The target is a bacterial protein containing a PIN domain. Its binding site is a mostly helical surface with a few adjoining loop residues, where hydrophobic side chains lie among polar and charged ones.

Target sequence: MMKGLDTNVLVRYLTQDHQKQARLAAKEIEGAAAKGEKLVIQPIVLCELVWVLESAYDFGKPQIVPVLDSIMRTAQFEIVDKDTVWQALNDYHKEKGDFSDYYIGRSNEKAGANVTLTFDKSLKDNKRFSLIGS

The binder is a helical minibinder of 94 residues, starting from this sequence: GLSKKEKKKLQKMVKKRLKKFVKELANAKSKQEGLKIFKKYKKDLRENIPDPKRAKKAIIITFVVVIAFLFGLSPIEYVNQNPYFDVDEILKEL

Predicted structure:
Amino acid sequence: MMKGLDTNVLVRYLTQDHQKQARLAAKEIEGAAAKGEKLVIQPIVLCELVWVLESAYDFGKPQIVPVLDSIMRTAQFEIVDKDTVWQALNDYHKEKGDFSDYYIGRSNEKAGANVTLTFDKSLKDNKRFSLIGS
Amino acid sequence: GLSKKEKKKLQKMVKKRLKKFVKELANAKSKQEGLKIFKKYKKDLRENIPDPKRAKKAIIITFVVVIAFLFGLSPIEYVNQNPYFDVDEILKEL
Repeated sequence: MMKGLDTNVLVRYLTQDHQKQARLAAKEIEGAAAKGEKLVIQPIVLCELVWVLESAYDFGKPQIVPVLDSIMRTAQFEIVDKDTVWQALNDYHKEKGDFSDYYIGRSNEKAGANVTLTFDKSLKDNKRFSLIGS
Repeated sequence: GLSKKEKKKLQKMVKKRLKKFVKELANAKSKQEGLKIFKKYKKDLRENIPDPKRAKKAIIITFVVVIAFLFGLSPIEYVNQNPYFDVDEILKEL
């Protein structure tokens, strides 16, 4: 049996800031591990997690990169499009833009795009992006 | 703010406490015990870092190690061998 994780379940497990929901999330996640069952994580869930950790928990890039790395290394997690997510994580670590943008850029490249168009100046130095209006 | 000397002293103090915390967490017999260790460590940082904003930053740095522990990764290996977790670089944010 294989279940997927919504962003909120992952957030409650990671942050432990809602005691009841953290305990319920732990039961599901750790129970799946005990049964040898995988938990599916979509890339959009990881993008949402980054936003939540930044906006609600005051995490910066130096904290978020290791968190995503930990998730990527977790044996019970089946991460959809895992190679593309690793590439995006590496870009996010080395550059100034947001994780979701690097996932979009890498995913578009995999789909055959030569560049990804953007208004975001923080992406100007990444060759997978083309800044509109520059 | 802090002078260069005061900043380095804070970074060394937090680094020493983080190393102790990592060892204690690695020896925890359960996730519940590990979370209790983290609670004590948060209190220790708040008591020994007078600026609440800097204490919060130190706790956030420690929280990353707790997340690795919750996912079943070795805290010692994670801190020592993870190319994405450079303690000295992260502590510069204090």

No experimental measurements enter here, and all structures and effects on binding are computational predictions.

In the starting model, the binder's third helix supplies much of the interface. Its Ile60, Phe63, Val64 and Ile67 cover a target patch that includes Leu14, Phe59, Pro66 and Val67, while its Phe71 sits among target residues such as Tyr13, Leu14, Ile71 and Phe77. Binder Lys31 and Lys56 form salt bridges with target Glu30 and Asp58, respectively. Farther along the chain, binder Tyr78, Asn82, Tyr84 and Phe85 meet the target around Pro66, Asp69 and Ser70. Each variant is made from the running best and compared with it, beginning with the starting design.

Phe63Ile, in the binder's third helix, is predicted to be neutral. Phenylalanine lies against target Thr15 and Phe59, whereas the smaller isoleucine reaches only Phe59. The aromatic ring therefore seems dispensable, but a branched hydrophobic replacement offers no advantage. The starting design remains the running best.

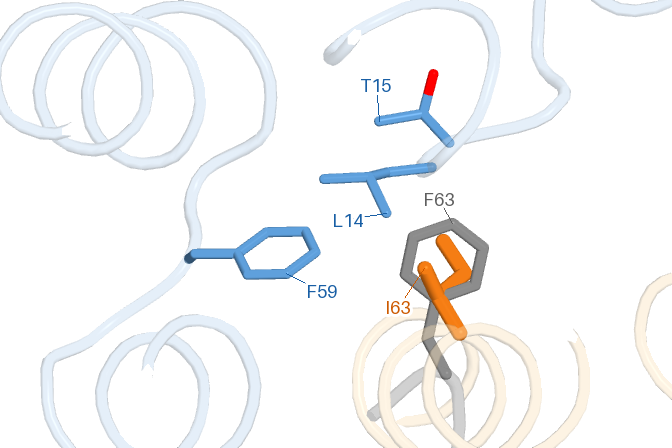
Phe63Ile with target Leu14, Thr15 and Phe59, showing the old side chain in gray, the new one in orange and the target residues in blue. Here and below, any dashes link polar atoms that lie close in one sampled model; some don't hold up in repeat predictions, and the text doesn't count them.

Leu35Glu, in the second helix, is predicted to bind worse and is set aside. Leucine rests against Gln16 in a target loop. The glutamate variant cannot be placed reliably on the target, so its contacts are unknown. One possible cost is that a charged group, which prefers to stay hydrated, replaces the nonpolar surface next to Gln16.

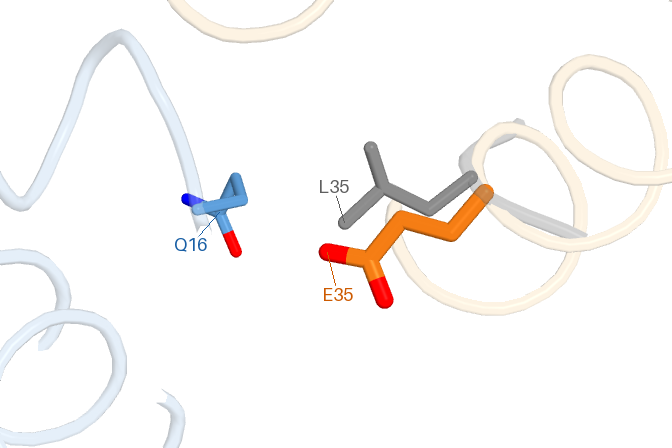
Leu35Glu beside target Gln16, with the variant superimposed on the earlier design's pose.

Ile90Lys, in the fifth helix, comes out behind in the prediction. Isoleucine only grazes target Pro62 and Gln63, and the lysine variant yields no trustworthy arrangement of the complex. With so little direct contact to lose, the cause may lie within the binder, where isoleucine could help hold its helix in place. The running best keeps Ile90.

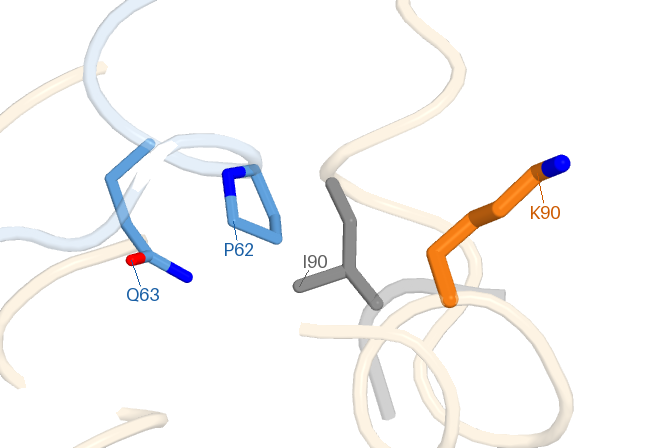
Ile90Lys near target Pro62 and Gln63.

With Glu93Met, near the binder's C terminus in the same helix, predicted binding is essentially unchanged. Glutamate lies against target Pro62, while methionine meets target Phe59 and Gln63 instead. A flexible, nonpolar side chain is a reasonable partner for an aromatic ring, but the exchange appears to be an even one, and it is not carried forward.

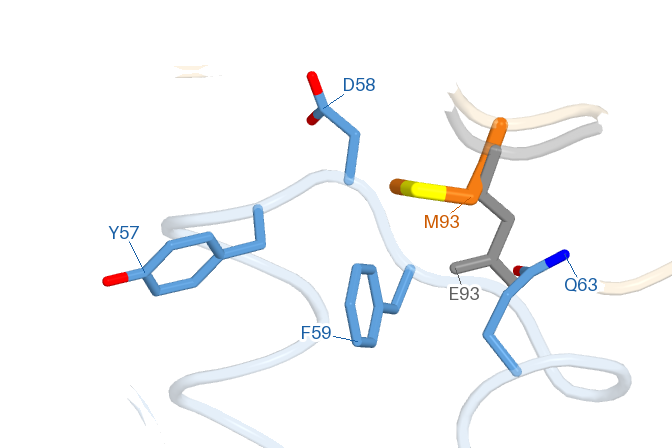
Glu93Met with target Tyr57, Asp58, Phe59 and Gln63, with the old binder superimposed on the new pose.

Phe63Gln is predicted to be strongly beneficial and becomes the running best. Like isoleucine at this position, glutamine keeps the contact with target Phe59 and gives up the packing against Thr15, so these contacts do not explain the gain. Nor is removing the ring enough, since isoleucine does that too. A reasonable inference is that the polar amide suits the surroundings of target Thr15 better than either hydrophobic side chain. The variants that follow all carry this mutation.

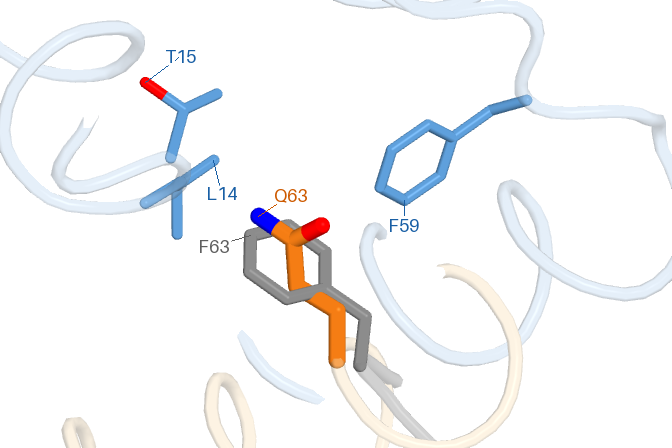
Phe63Gln with target Leu14, Thr15 and Phe59.

Glu93Trp scores about level with the new running best in the prediction and is not kept. The large indole trades glutamate's contact with target Pro62 for contacts with target Gly60 and Gln63, and binder Val64 picks up target Val67. As with methionine, more hydrophobic surface at this end of the binder brings no clear computed benefit.

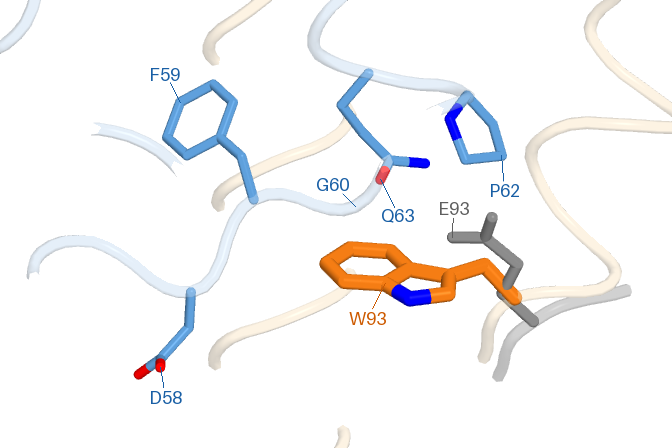
Glu93Trp with target Asp58, Phe59, Gly60, Pro62 and Gln63.

Glu93Val is predicted to be deleterious, so glutamate stays. Valine touches target Phe59 and Gln63 in place of Pro62, as methionine does, but here the binder shifts on the target. Binder Lys57 gains target Phe59, and binder Ile60 gains target Thr15 and Tyr57. Meanwhile, binder Lys31, Leu35 and Lys56 lose their packing against target Glu30, Gln16 and Asp58, respectively. Valine is short, branches close to the backbone and favors helices less than the other residues tried here, which may contribute to the rearrangement.

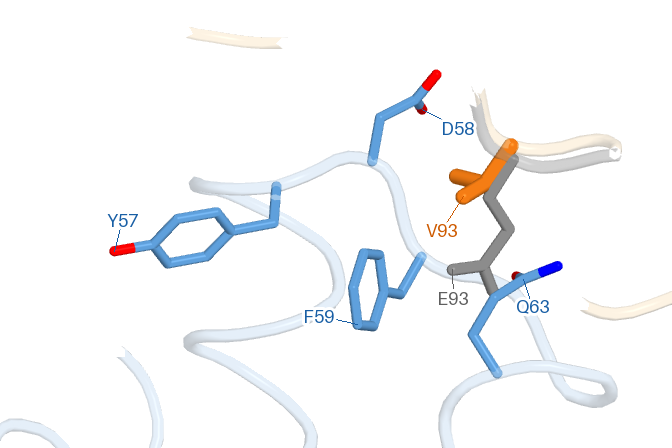
Glu93Val with target Tyr57, Asp58, Phe59 and Gln63, with the old binder overlaid on the new pose.

Predicted binding is greatly reduced by Ile61Gln, in the third helix, and the mutation is dropped. Isoleucine makes only glancing contact with target Gln63, and the glutamine variant has no dependable bound model. Direct contacts cannot account for so large an effect. Isoleucine may instead support the hydrophobic packing that positions this helix, a role that an amide would fill poorly.

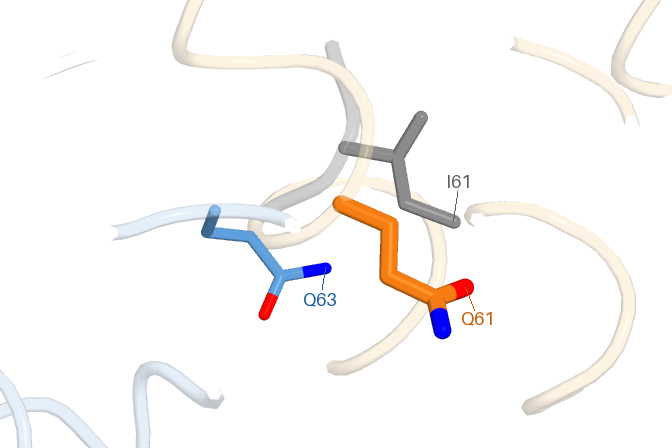
Ile61Gln near target Gln63.

Phe71Trp, toward the end of the third helix, scores below the running best in the prediction. Phenylalanine contacts target Tyr13, Leu14, Ser70, Ile71, Thr74 and Phe77. Tryptophan keeps most of these, loses Thr74, reaches Leu10 and forms a hydrogen bond with Ser70. At the same time, binder Tyr78 loses its own hydrogen bond to that serine and simply rests against it. The larger ring may crowd the pocket, and its new bond appears to displace an existing one. It is not adopted.

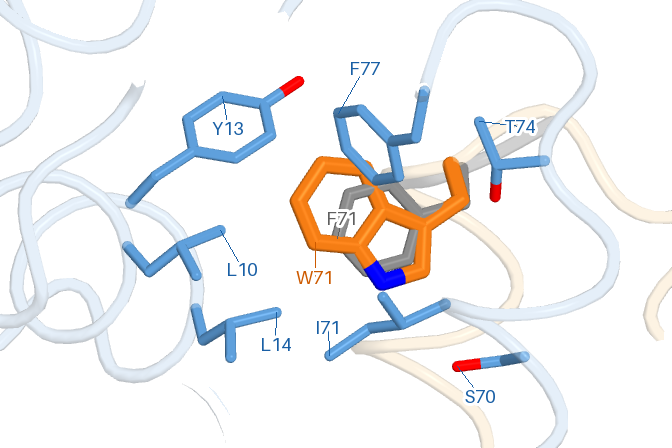
Phe71Trp among target Leu10, Tyr13, Leu14, Ser70, Ile71, Thr74 and Phe77.

Phe85Trp, in the loop after the fourth helix, is predicted to bind far worse and is discarded. Both rings lie against target Pro66, a common pairing of aromatic side chain and proline. The differences appear elsewhere: binder Gln63 loses target Phe59 and binder Phe71 loses target Ser70, although binder Val64 gains target Val67. The added bulk finds no new partner and may disturb how the third helix is seated.

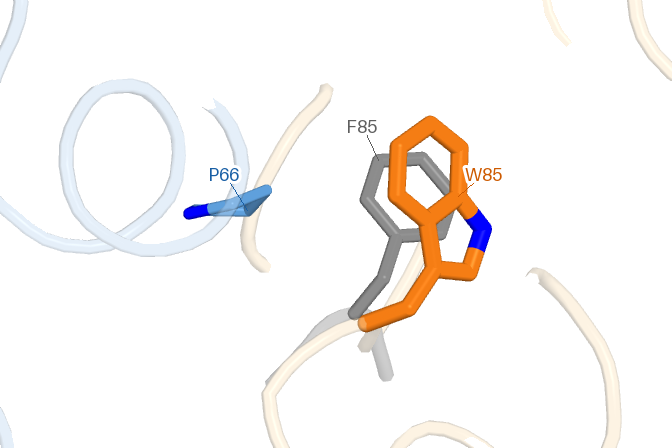
Phe85Trp beside target Pro66.

Ala68His, in the third helix, reduces predicted binding, and alanine is retained. Alanine scarcely reaches target Ser70, whereas histidine forms a hydrogen bond with it. However, binder Tyr78 loses its hydrogen bond to that serine and binder Leu73 loses its contact with it, while binder Val64 gains target Val67. As with Phe71Trp, a new partner for the serine seems to compete with those already there.

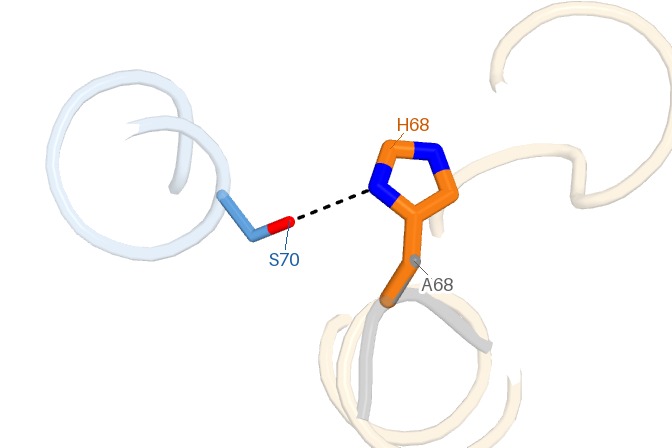
Ala68His beside target Ser70.

Ile67Tyr comes out far behind in the prediction and is rejected. In the running best, this third-helix isoleucine fits against target Leu14 and Val67, both aliphatic. No reliable placement emerges for the tyrosine variant. A plausible reading is that the patch has too little room for a long, rigid ring, or no partner for a buried hydroxyl.

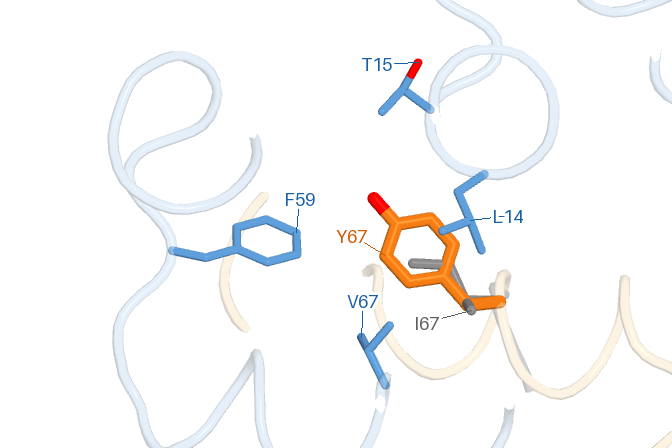
Ile67Tyr with target Leu14, Thr15, Phe59 and Val67.

Leu35Phe is predicted to be strongly deleterious. Phenylalanine touches target Gln16 just as leucine does, but binder Gln63 no longer meets target Phe59, and binder Tyr78 loses its packing against target Pro66. Taken with the glutamate variant, this suggests that the position calls for both nonpolar character and a shape like leucine's. Leucine stays.

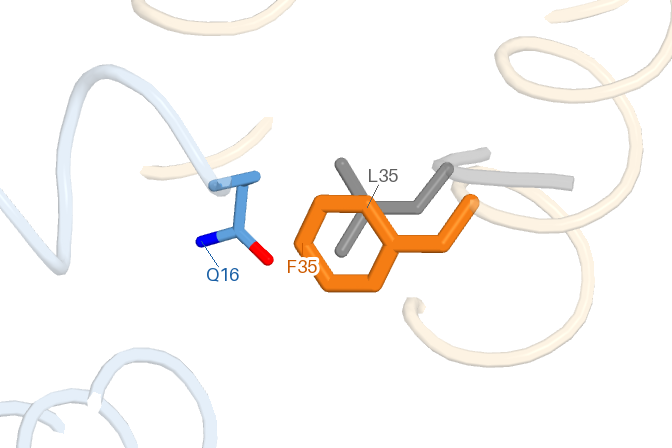
Leu35Phe beside target Gln16.

Ile60Met, in the third helix, is predicted to bind worse and is not kept. Isoleucine spans target Asp58 and Phe59 in a loop and target Gln63 in the following helix. Methionine holds on to the loop residues but loses the glutamine. Although the side chains are similar in size and both hydrophobic, the branched one probably fills this corner more fully.

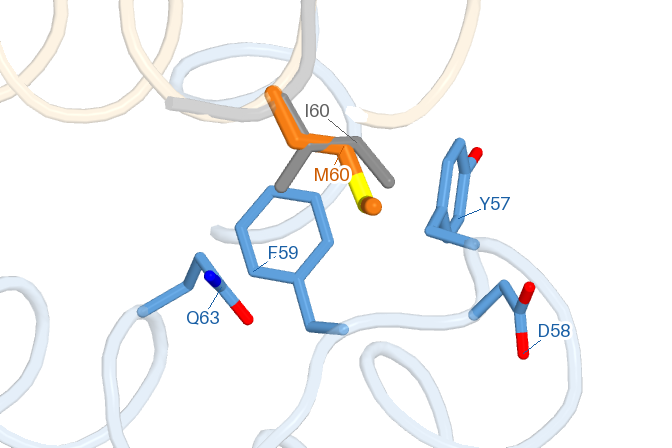
Ile60Met with target Tyr57, Asp58, Phe59 and Gln63.

Ile90Val scores far below the running best in the prediction, so isoleucine is again retained. Both side chains only brush target Pro62 and Gln63, leaving the result unexplained by the interface. Since lysine is also unfavorable here, the binder's own packing may depend on the particular size and shape of isoleucine.

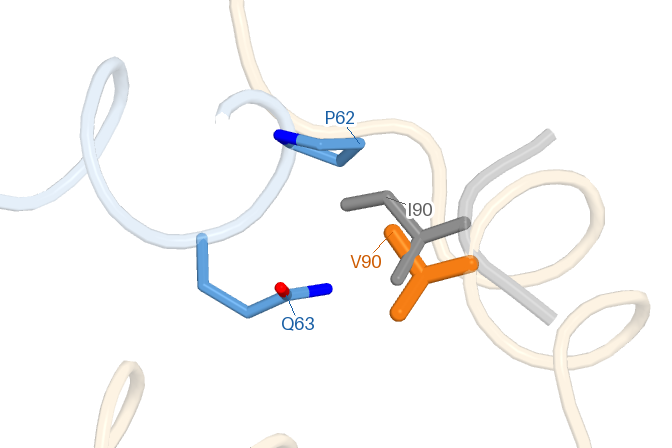
Ile90Val near target Pro62 and Gln63.

With Val64Thr, in the third helix, predicted binding is reduced, and the running best stands. Valine contacts target Gln63 and Pro66, while threonine keeps the glutamine and exchanges Pro66 for target Val67. Threonine has nearly the same shape, with a hydroxyl in place of a methyl group, so the likely cost is putting that polar group beside a nonpolar surface.

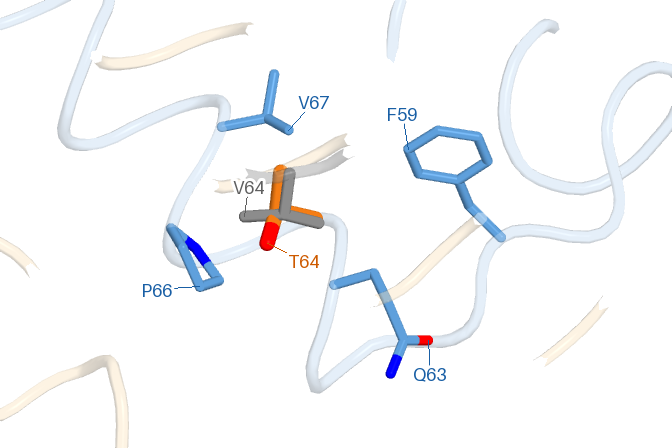
Val64Thr with target Phe59, Gln63, Pro66 and Val67.

Leu73Phe, in the loop after the third helix, is predicted to bind better and joins Phe63Gln in the running best. Just before this mutation, leucine touches only target Ser70, whereas phenylalanine also reaches target Arg73. A flat aromatic ring can lie favorably along an arginine side chain, which may explain the gain. Elsewhere, binder Val64 gains target Val67, while packing is lost between binder Phe71 and target Ser70 and between binder Tyr78 and target Pro66.

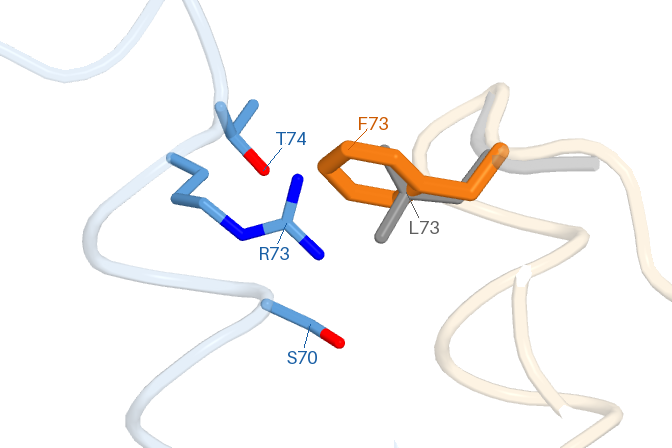
Leu73Phe with target Ser70, Arg73 and Thr74.

Phe71Leu comes out ahead in the prediction and becomes the running best. With binder Phe73 in place, Phe71 contacts target Tyr13, Leu14, Ile71 and Phe77. Leucine gives up Tyr13, keeps the others and restores the contact with target Ser70. Binder Tyr84 also gains target Pro66 and loses a hydrogen bond to target Asn90. Together with the tryptophan result, this suggests that the pocket prefers a compact hydrophobic side chain. Leucine is tested only alongside Phe73, however, so its advantage may depend on that neighbor.

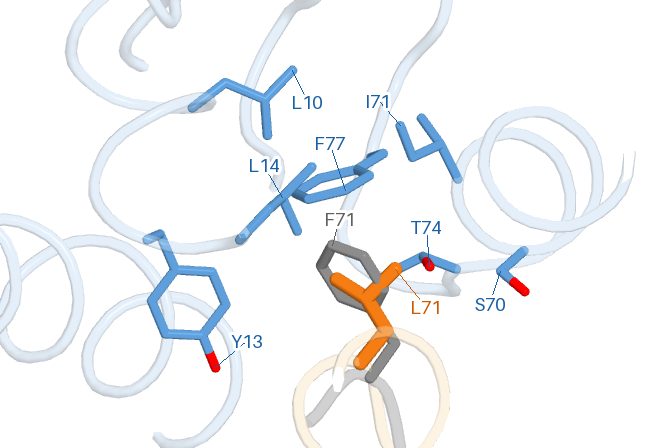
Phe71Leu among target Leu10, Tyr13, Leu14, Ser70, Ile71, Thr74 and Phe77.

The best design overall is Phe63Gln/Phe71Leu/Leu73Phe. It is predicted to bind far better than the starting design, and its interface is modelled with confidence. In this model, binder Gln63 lies against target Phe59 and also forms a hydrogen bond with the backbone of target Thr15. That bond is not seen when the mutation is first made, but it supports the idea that an amide suits this spot.

Final sequence: GLSKKEKKKLQKMVKKRLKKFVKELANAKSKQEGLKIFKKYKKDLRENIPDPKRAKKAIIITQVVVIAFLLGFSPIEYVNQNPYFDVDEILKEL

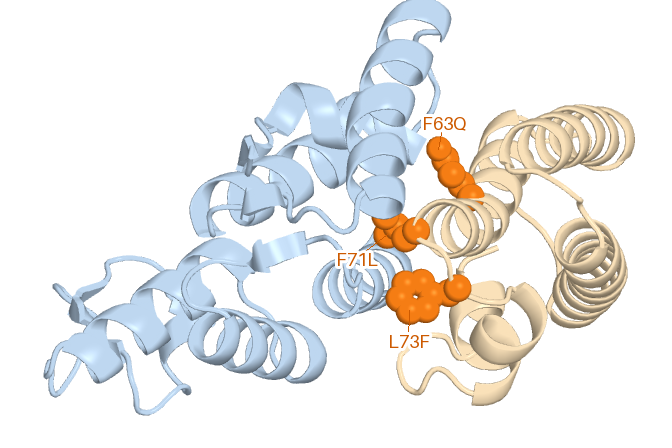
The whole final complex, with the target in pale blue, the binder in pale orange and the side chains of Phe63Gln/Phe71Leu/Leu73Phe as orange spheres.

For this target, the predictions favor a binder helix that presents moderately sized aliphatic side chains: Ile60 by target Phe59, Val64 by target Pro66, Ile67 against target Leu14 and Val67, and Leu71 against target Leu14, Ile71 and Phe77. They favor glutamine at binder position 63, next to the backbone of target Thr15, and phenylalanine at binder position 73, beside target Arg73. Around these, binder Leu35 and Phe85 are preferred to the replacements tried. The final model also keeps the salt bridges from binder Lys31 and Lys56 and the hydrogen bonds from binder Tyr78, Asn82 and the Leu70 backbone, though no variant mutates those residues.

The predictions disfavor larger aromatic side chains at binder positions 35, 67, 71 and 85, a charge at 35, a hydroxyl at 64, methionine at 60, and new hydrogen bonds to target Ser70 that displace binder Tyr78. Binder position 93 accepts methionine or tryptophan without benefit, but valine there is unfavorable. The predictions also favor leaving binder Ile61 and Ile90 in place, even though both have very little contact with the target.